Designing a minibinder against a putative restriction endonuclease domain

An arginine projects from a helix of the target, a bacterial putative restriction endonuclease domain-containing protein, with three phenylalanines nearby. What should a 68-residue minibinder, facing this site with two helices, offer it?

Target sequence: MIQGEWTYEDYLNLPDDGCRYEIIEGILYMSNAPSFDHQYTVMEIAFNLKSFVNQNQLGYVLTAPFEIHLAEKTRPVQPDVFFIGAERGLLRGAKYFDGSPDLVVEVLSPSTRRFDQFTKFRAYEKAQVPEYWIADPKSRLVQVYTLENQEYVLLGDFMGDEVIESKVLAGLKIMADSLFNIGG

Starting binder: MKELIKRVDDRMDQLEDEVYMVMYLIIFGDKEDKENLKWLEETLQAKQDEYEVLFKLRQALKEIRRNQ

Folding the sequences together gives this model.
Amino acid sequence: MIQGEWTYEDYLNLPDDGCRYEIIEGILYMSNAPSFDHQYTVMEIAFNLKSFVNQNQLGYVLTAPFEIHLAEKTRPVQPDVFFIGAERGLLRGAKYFDGSPDLVVEVLSPSTRRFDQFTKFRAYEKAQVPEYWIADPKSRLVQVYTLENQEYVLLGDFMGDEVIESKVLAGLKIMADSLFNIGG
Amino acid sequence: MKELIKRVDDRMDQLEDEVYMVMYLIIFGDKEDKENLKWLEETLQAKQDEYEVLFKLRQALKEIRRNQ
Repeated sequence: MIQGEWTYEDYLNLPDDGCRYEIIEGILYMSNAPSFDHQYTVMEIAFNLKSFVNQNQLGYVLTAPFEIHLAEKTRPVQPDVFFIGAERGLLRGAKYFDGSPDLVVEVLSPSTRRFDQFTKFRAYEKAQVPEYWIADPKSRLVQVYTLENQEYVLLGDFMGDEVIESKVLAGLKIMADSLFNIGG
Repeated sequence: MKELIKRVDDRMDQLEDEVYMVMYLIIFGDKEDKENLKWLEETLQAKQDEYEVLFKLRQALKEIRRNQ
């Protein structure tokens, strides 16, 4: 297989080996099984977003594995947590979502390379995902990016007792440290 | 400033392809050729280091443009 030429059909024939596979601009990306800290933070974010979204009937919050098809050569991506607004047409029984979610979250793990983090940043920006969160359990930091003039701008770095800001989910109240700490 | 950011983005796109090609060669290459494997790993690190520098430059240039 020539790099840059991976297709969705090729992805469907990949082994079921416990790894998560993504295709970004035709390049196959593989990630290792997640850690406890990674999964803890994923579940805390998903719970908080889902609670807010359901209370306000805004749409759907899901976690990986679930395929997001951002573009012909960037499908699937499988963000750790994502929000899709009710109006975006995600139907019961769907096996993937065609389009850009309204909010995407990636939770870092010890094995996450800076290169992989930066390429995903640019991929979500290119796809015009309106809000993108990077959560790092090691530093206990959440960075939130939003689009301005089609480019990501840092809305804020949030840690400790700071309340995370979201433009897509206006009124959301999450203390940053609650996502990383069982005891507090 | 828009043209400079585009040139940085174009180089970063090129580096993505190069990084993945080097990773492919590491994964599927001759593991017993220790000198070549060492060269590939050093090349991979250098390309990833360049990519990180360019990402930071990209974000800085966008910030400057935004404040103009």

All structures here are computed, so every effect on binding is a prediction rather than a measurement. Each round edits the parent, the best binder so far.

1. Glu52, on the binder's second helix, rests against target Arg114 and Phe118 and forms a salt bridge with that arginine. Glu52 to Arg: gain, loss, or wash? A large predicted loss. No reliable binding pose emerges, probably because an attraction becomes a repulsion between positive charges.

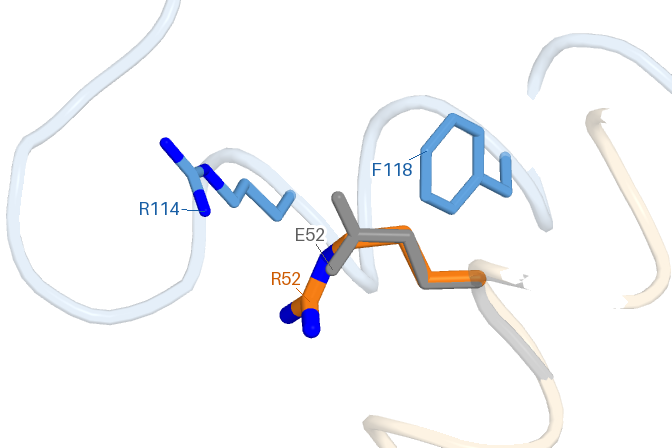
Glu52 to Arg, with the old side chain gray, the new one orange, and target Arg114 and Phe118 blue. The close-ups each come from a single predicted structure, whose polar contacts are dashed; the description keeps to bonds found in a majority of the models.

2. Farther along that helix, Gln59 lies against target Phe121. Following Gln59 to Gly, how does the binder compare with the parent? It is predicted to bind worse. Its placement becomes uncertain; glycine has no side chain to cover the ring and may also loosen the helix.

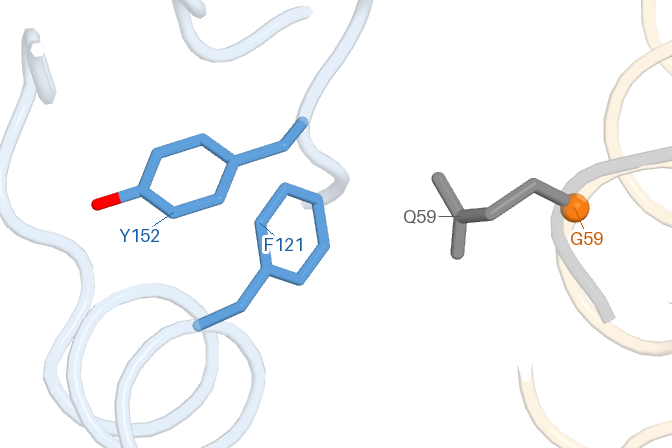
Gln59 to Gly, with target Phe121 and Tyr152.

3. Between those positions, binder Phe55 meets target Phe118 and Phe121. Does Phe55 to Val make the binder less effective? Yes, far less, by prediction. The complex has no dependable arrangement, and short, branched valine probably cannot span both rings.

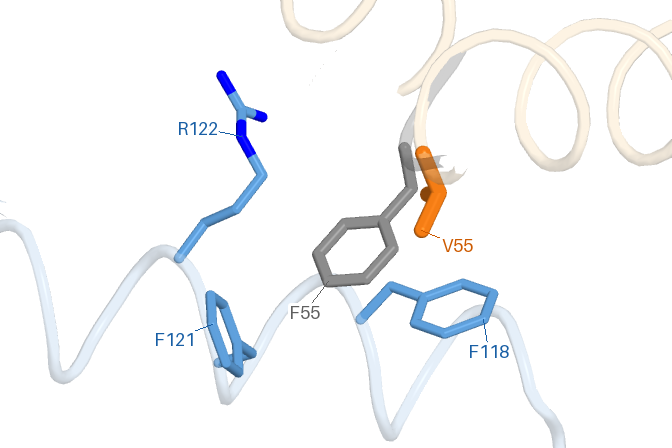
Phe55 to Val, overlaid on the parent's pose, with target Phe118, Phe121 and Arg122.

4. Tyr51, also on the binder's second helix, touches target Phe115, Phe118 and Thr119 and hydrogen-bonds to Arg122. Is Tyr51 to Gln a gain, a loss, or a wash? A heavy computed loss, with no convincing pose. Glutamine can hydrogen-bond, but presumably cannot replace the broad aromatic surface.

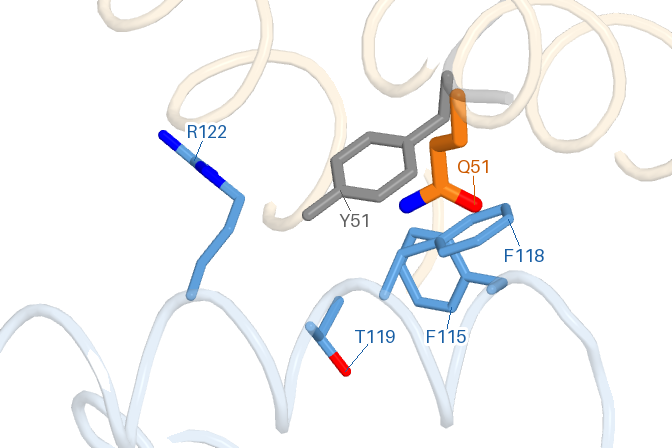
Tyr51 to Gln, overlaid on the parent's pose, with target Phe115, Phe118, Thr119 and Arg122.

5. On the binder's first helix, Met12 leans on target Arg122. After Met12 to Glu, how does binding compare? It is predicted to be far worse, and the pose is unresolved. An acid near arginine sounds attractive, but this one may sacrifice nonpolar contact while crowding the binder's Asp9, Asp13 and Glu16.

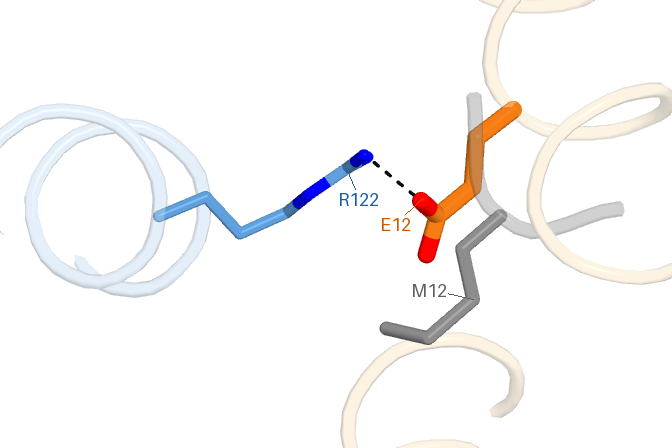
Met12 to Glu, with target Arg122.

6. First-helix Tyr20 touches target Gln3, Ile27 and Phe115, while binder Phe55 meets target Phe118 and Phe121. Do Tyr20 to Asn and Phe55 to Ile together weaken binding? Yes, greatly, in the model, leaving no trustworthy pose. Two rings disappear at once, so the blame cannot be divided, though round 3 makes position 55 a suspect.

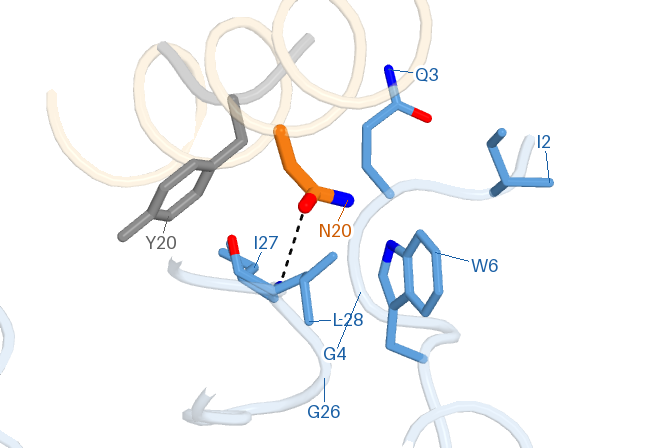
Tyr20 to Asn, with target residues including Ile2, Gln3, Trp6 and Ile27.

7. Take binder Tyr20 again, against target Gln3, Ile27 and Phe115. Tyr20 to Phe: gain, loss, or wash? A predicted wash, so the parent stays. The ring keeps those contacts and adds target Tyr29, while binder Lys56 no longer sits close to target Arg114. The hydroxyl seems dispensable in this parent.

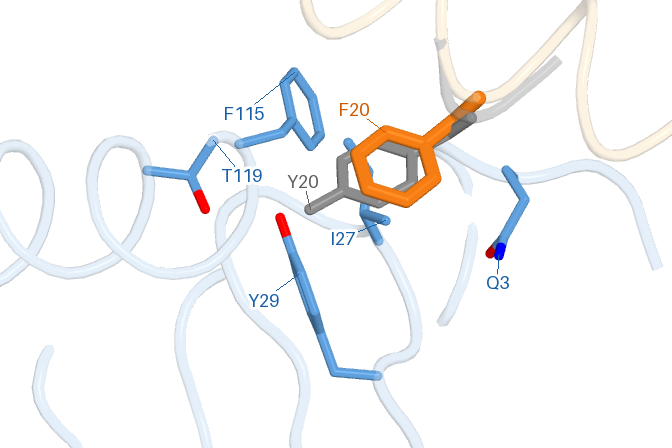
Tyr20 to Phe, with target Gln3, Ile27, Tyr29, Phe115 and Thr119.

8. First-helix Asp9 holds target Arg122 through a salt bridge and a backbone hydrogen bond. Following Asp9 to Pro, how does the binder fare against the parent? Its computed binding is far worse. No clear pose remains, plausibly because proline both removes the charge and distorts the helix.

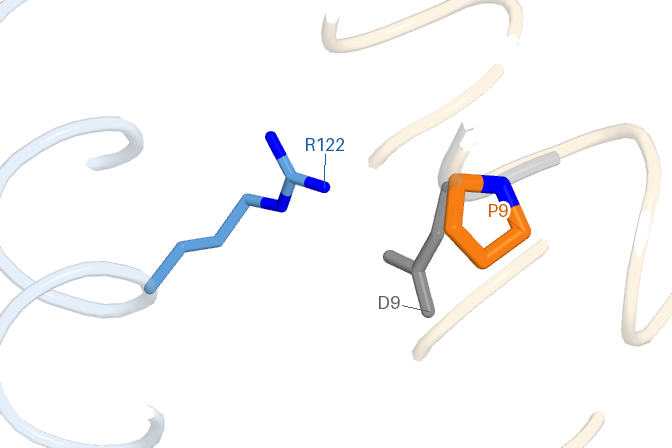
Asp9 to Pro, overlaid on the parent's pose, with target Arg122.

9. Tyr24, on the binder's first helix, only grazes target Met1. Does Tyr24 to Phe make the binder less effective? No, it is predicted to be about equally effective, and the edit is dropped. The less polar ring settles against target Met1, apparently to little benefit.

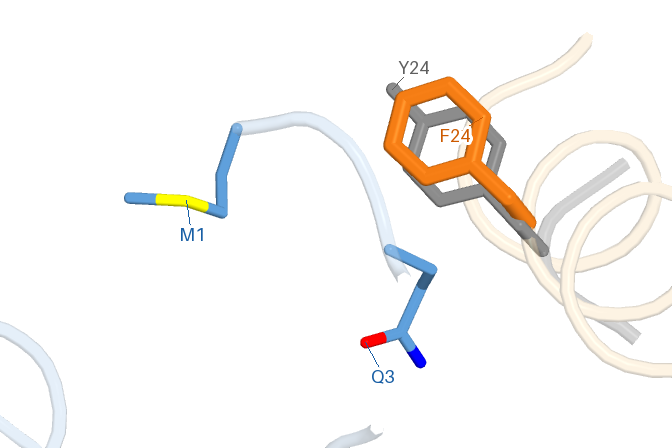
Tyr24 to Phe, with target Met1 and Gln3.

10. Second-helix Gln48 sits against target Phe115. A quick check on Gln48 to Met: gain, loss, or wash? A predicted gain, and this becomes the parent. Methionine keeps the contact, and its nonpolar side chain probably suits the ring better than an amide does. Binder Lys56 also parts from target Arg114, but that happened without benefit in round 7.

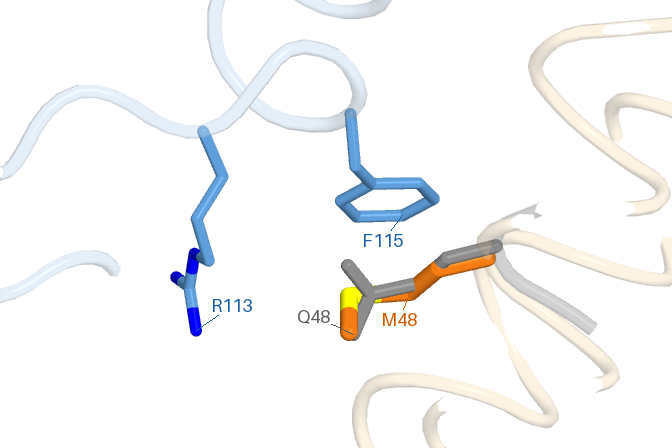
Gln48 to Met, with target Arg113 and Phe115.

11. Binder Met12 rests on target Arg122, and its first-helix neighbor Asp13 forms a salt bridge with the same residue. After Met12 to Ile and Asp13 to Ser, how does binding compare? It is modeled as far worse, with no settled pose. Altered packing, the missing charge or a weaker helix could each contribute.

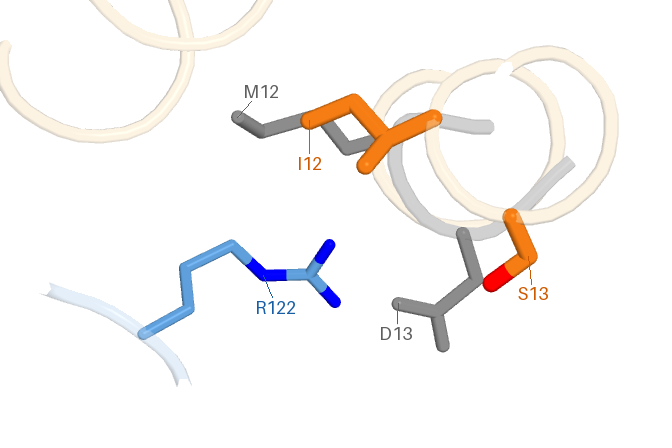
Met12 to Ile and Asp13 to Ser, with target Arg122.

12. Met23, on the binder's first helix, lies against target Arg113. Does Met23 to Glu render the binder less effective? No, more effective by prediction, and the edit is kept. A new salt bridge with that arginine is the likely reason. Compare round 5, where the same exchange faces an arginine already paired with three acids.

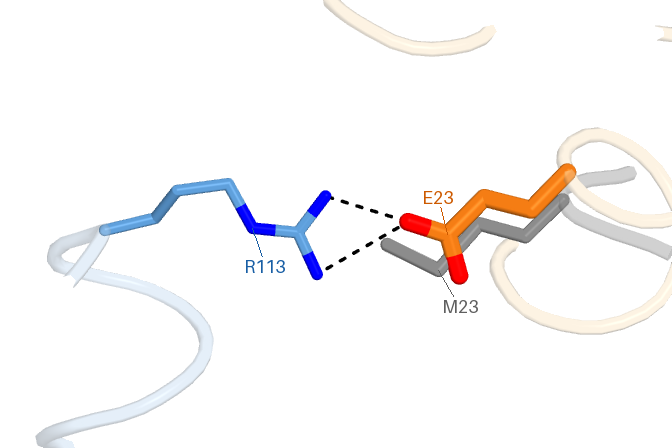
Met23 to Glu, with target Arg113.

13. In this parent, binder Tyr24 has no lasting contact with the target. Is Tyr24 to Phe now a gain, a loss, or a wash? A computed wash, leaving the parent unchanged. Phenylalanine finds no steady partner either, which may explain the indifference.

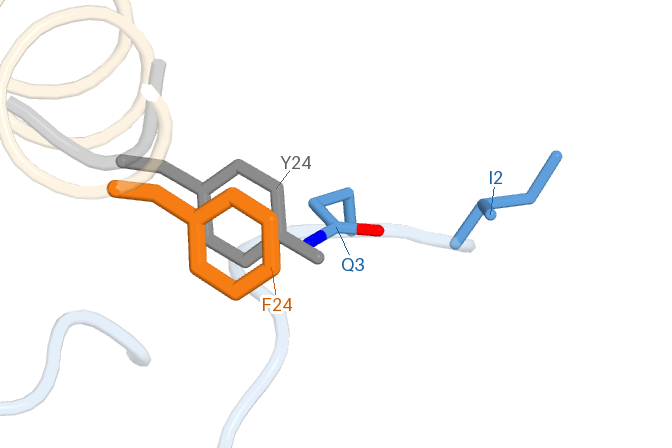
Tyr24 to Phe, with target Ile2 and Gln3.

14. Neither binder Tyr24 nor second-helix Lys56 consistently touches the target. Following Tyr24 to Phe plus Lys56 to Ile, how does the binder compare? It is predicted to bind better, and both edits carry forward. Neither new residue makes a steady contact, so the contacts do not explain the gain. Round 13 points to Ile56, acting alone or together with Phe24.

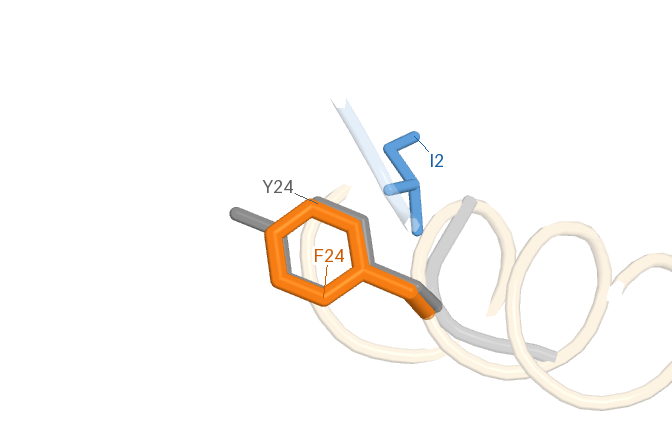
Tyr24 to Phe, with target Ile2.

15. First-helix Glu16 touches target Phe115 and forms a salt bridge with Arg122. Does Glu16 to Arg make the binder less effective? Yes, far less, in the model. The binder adopts a different pose, with Arg16 against target Phe118 and Phe121 and hydrogen-bonded to Tyr145. Repulsion from target Arg122 probably disfavors the original arrangement.

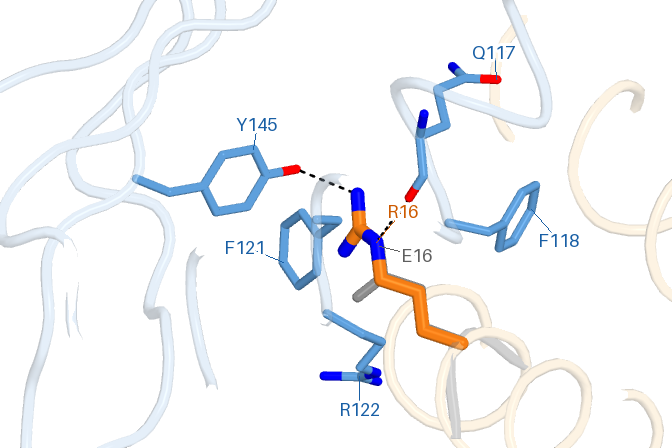
Glu16 to Arg, with the parent overlaid on the new pose beside target Gln117, Phe118, Phe121, Arg122 and Tyr145.

16. One turn along, binder Val19 also touches target Phe115. Val19 to Trp: gain, loss, or wash? A large predicted loss. Tryptophan still meets that ring, but binder Glu16 no longer does, and binder Tyr20 trades its hydrogen bond to target Trp6 for contact with target Gln3. The extra bulk seems to displace its neighbors.

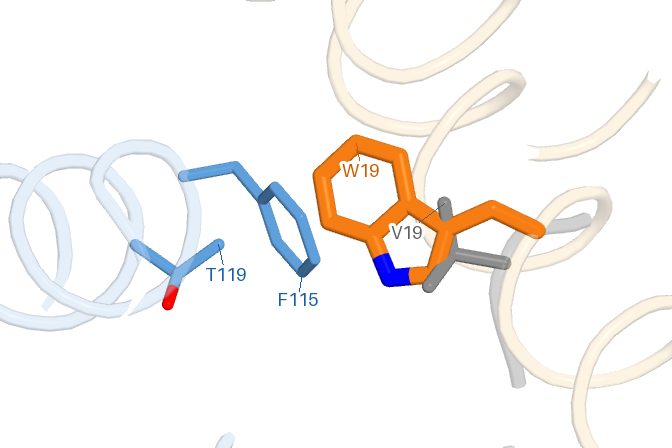
Val19 to Trp, with target Phe115 and Thr119.

17. Second-helix Lys62 forms salt bridges with target Glu125 and Glu151 and lies along the latter. After Lys62 to Gln, how does the binder compare? It is expected to bind comparably, so the parent stands. Glutamine still touches target Glu151, but both bridges go, as does binder Tyr51's hydrogen bond to target Thr119. Perhaps binder Arg58 and Arg65 serve those acids well enough.

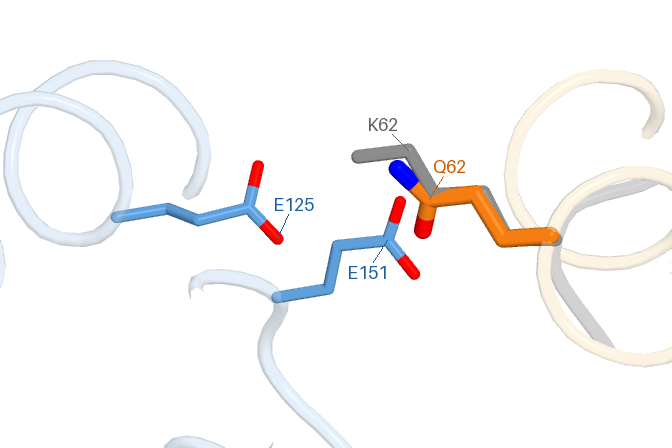
Lys62 to Gln, with target Glu125 and Glu151.

The best design comes from round 14 and carries Met23 to Glu, Tyr24 to Phe, Gln48 to Met and Lys56 to Ile. It is predicted to bind far better than the start, with a confidently modeled interface.

Final binder: MKELIKRVDDRMDQLEDEVYMVEFLIIFGDKEDKENLKWLEETLQAKMDEYEVLFILRQALKEIRRNQ

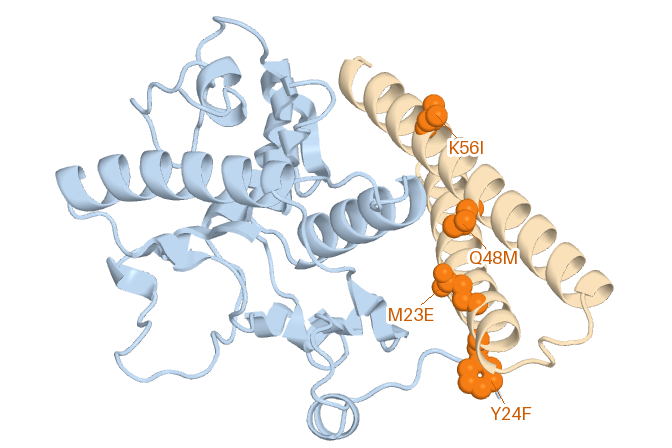
The final complex, with the target pale blue, the binder pale orange, and side chains that differ from the start as orange spheres.

So what does this target want? The predictions favor binder acids at 9, 13 and 16 and methionine at 12 around target Arg122, although Asp13 is never edited alone. Over target Phe115, Phe118 and Phe121, they favor the binder's aromatic Tyr51 and Phe55, nonpolar Met48, compact Val19 and a side chain such as glutamine at 59. Binder Glu23 and Glu52 pair with target Arg113 and Arg114, respectively. Either tyrosine or phenylalanine serves at binder positions 20 and 24, the charge at 62 appears optional, and Ile56 is favored alongside Phe24 for unclear reasons.

The predictions argue against arginine at binder positions 16 or 52, another acid at 12, tryptophan's bulk at 19, losing the rings at 51 or 55, and proline or glycine at the helical contacts where they are tried.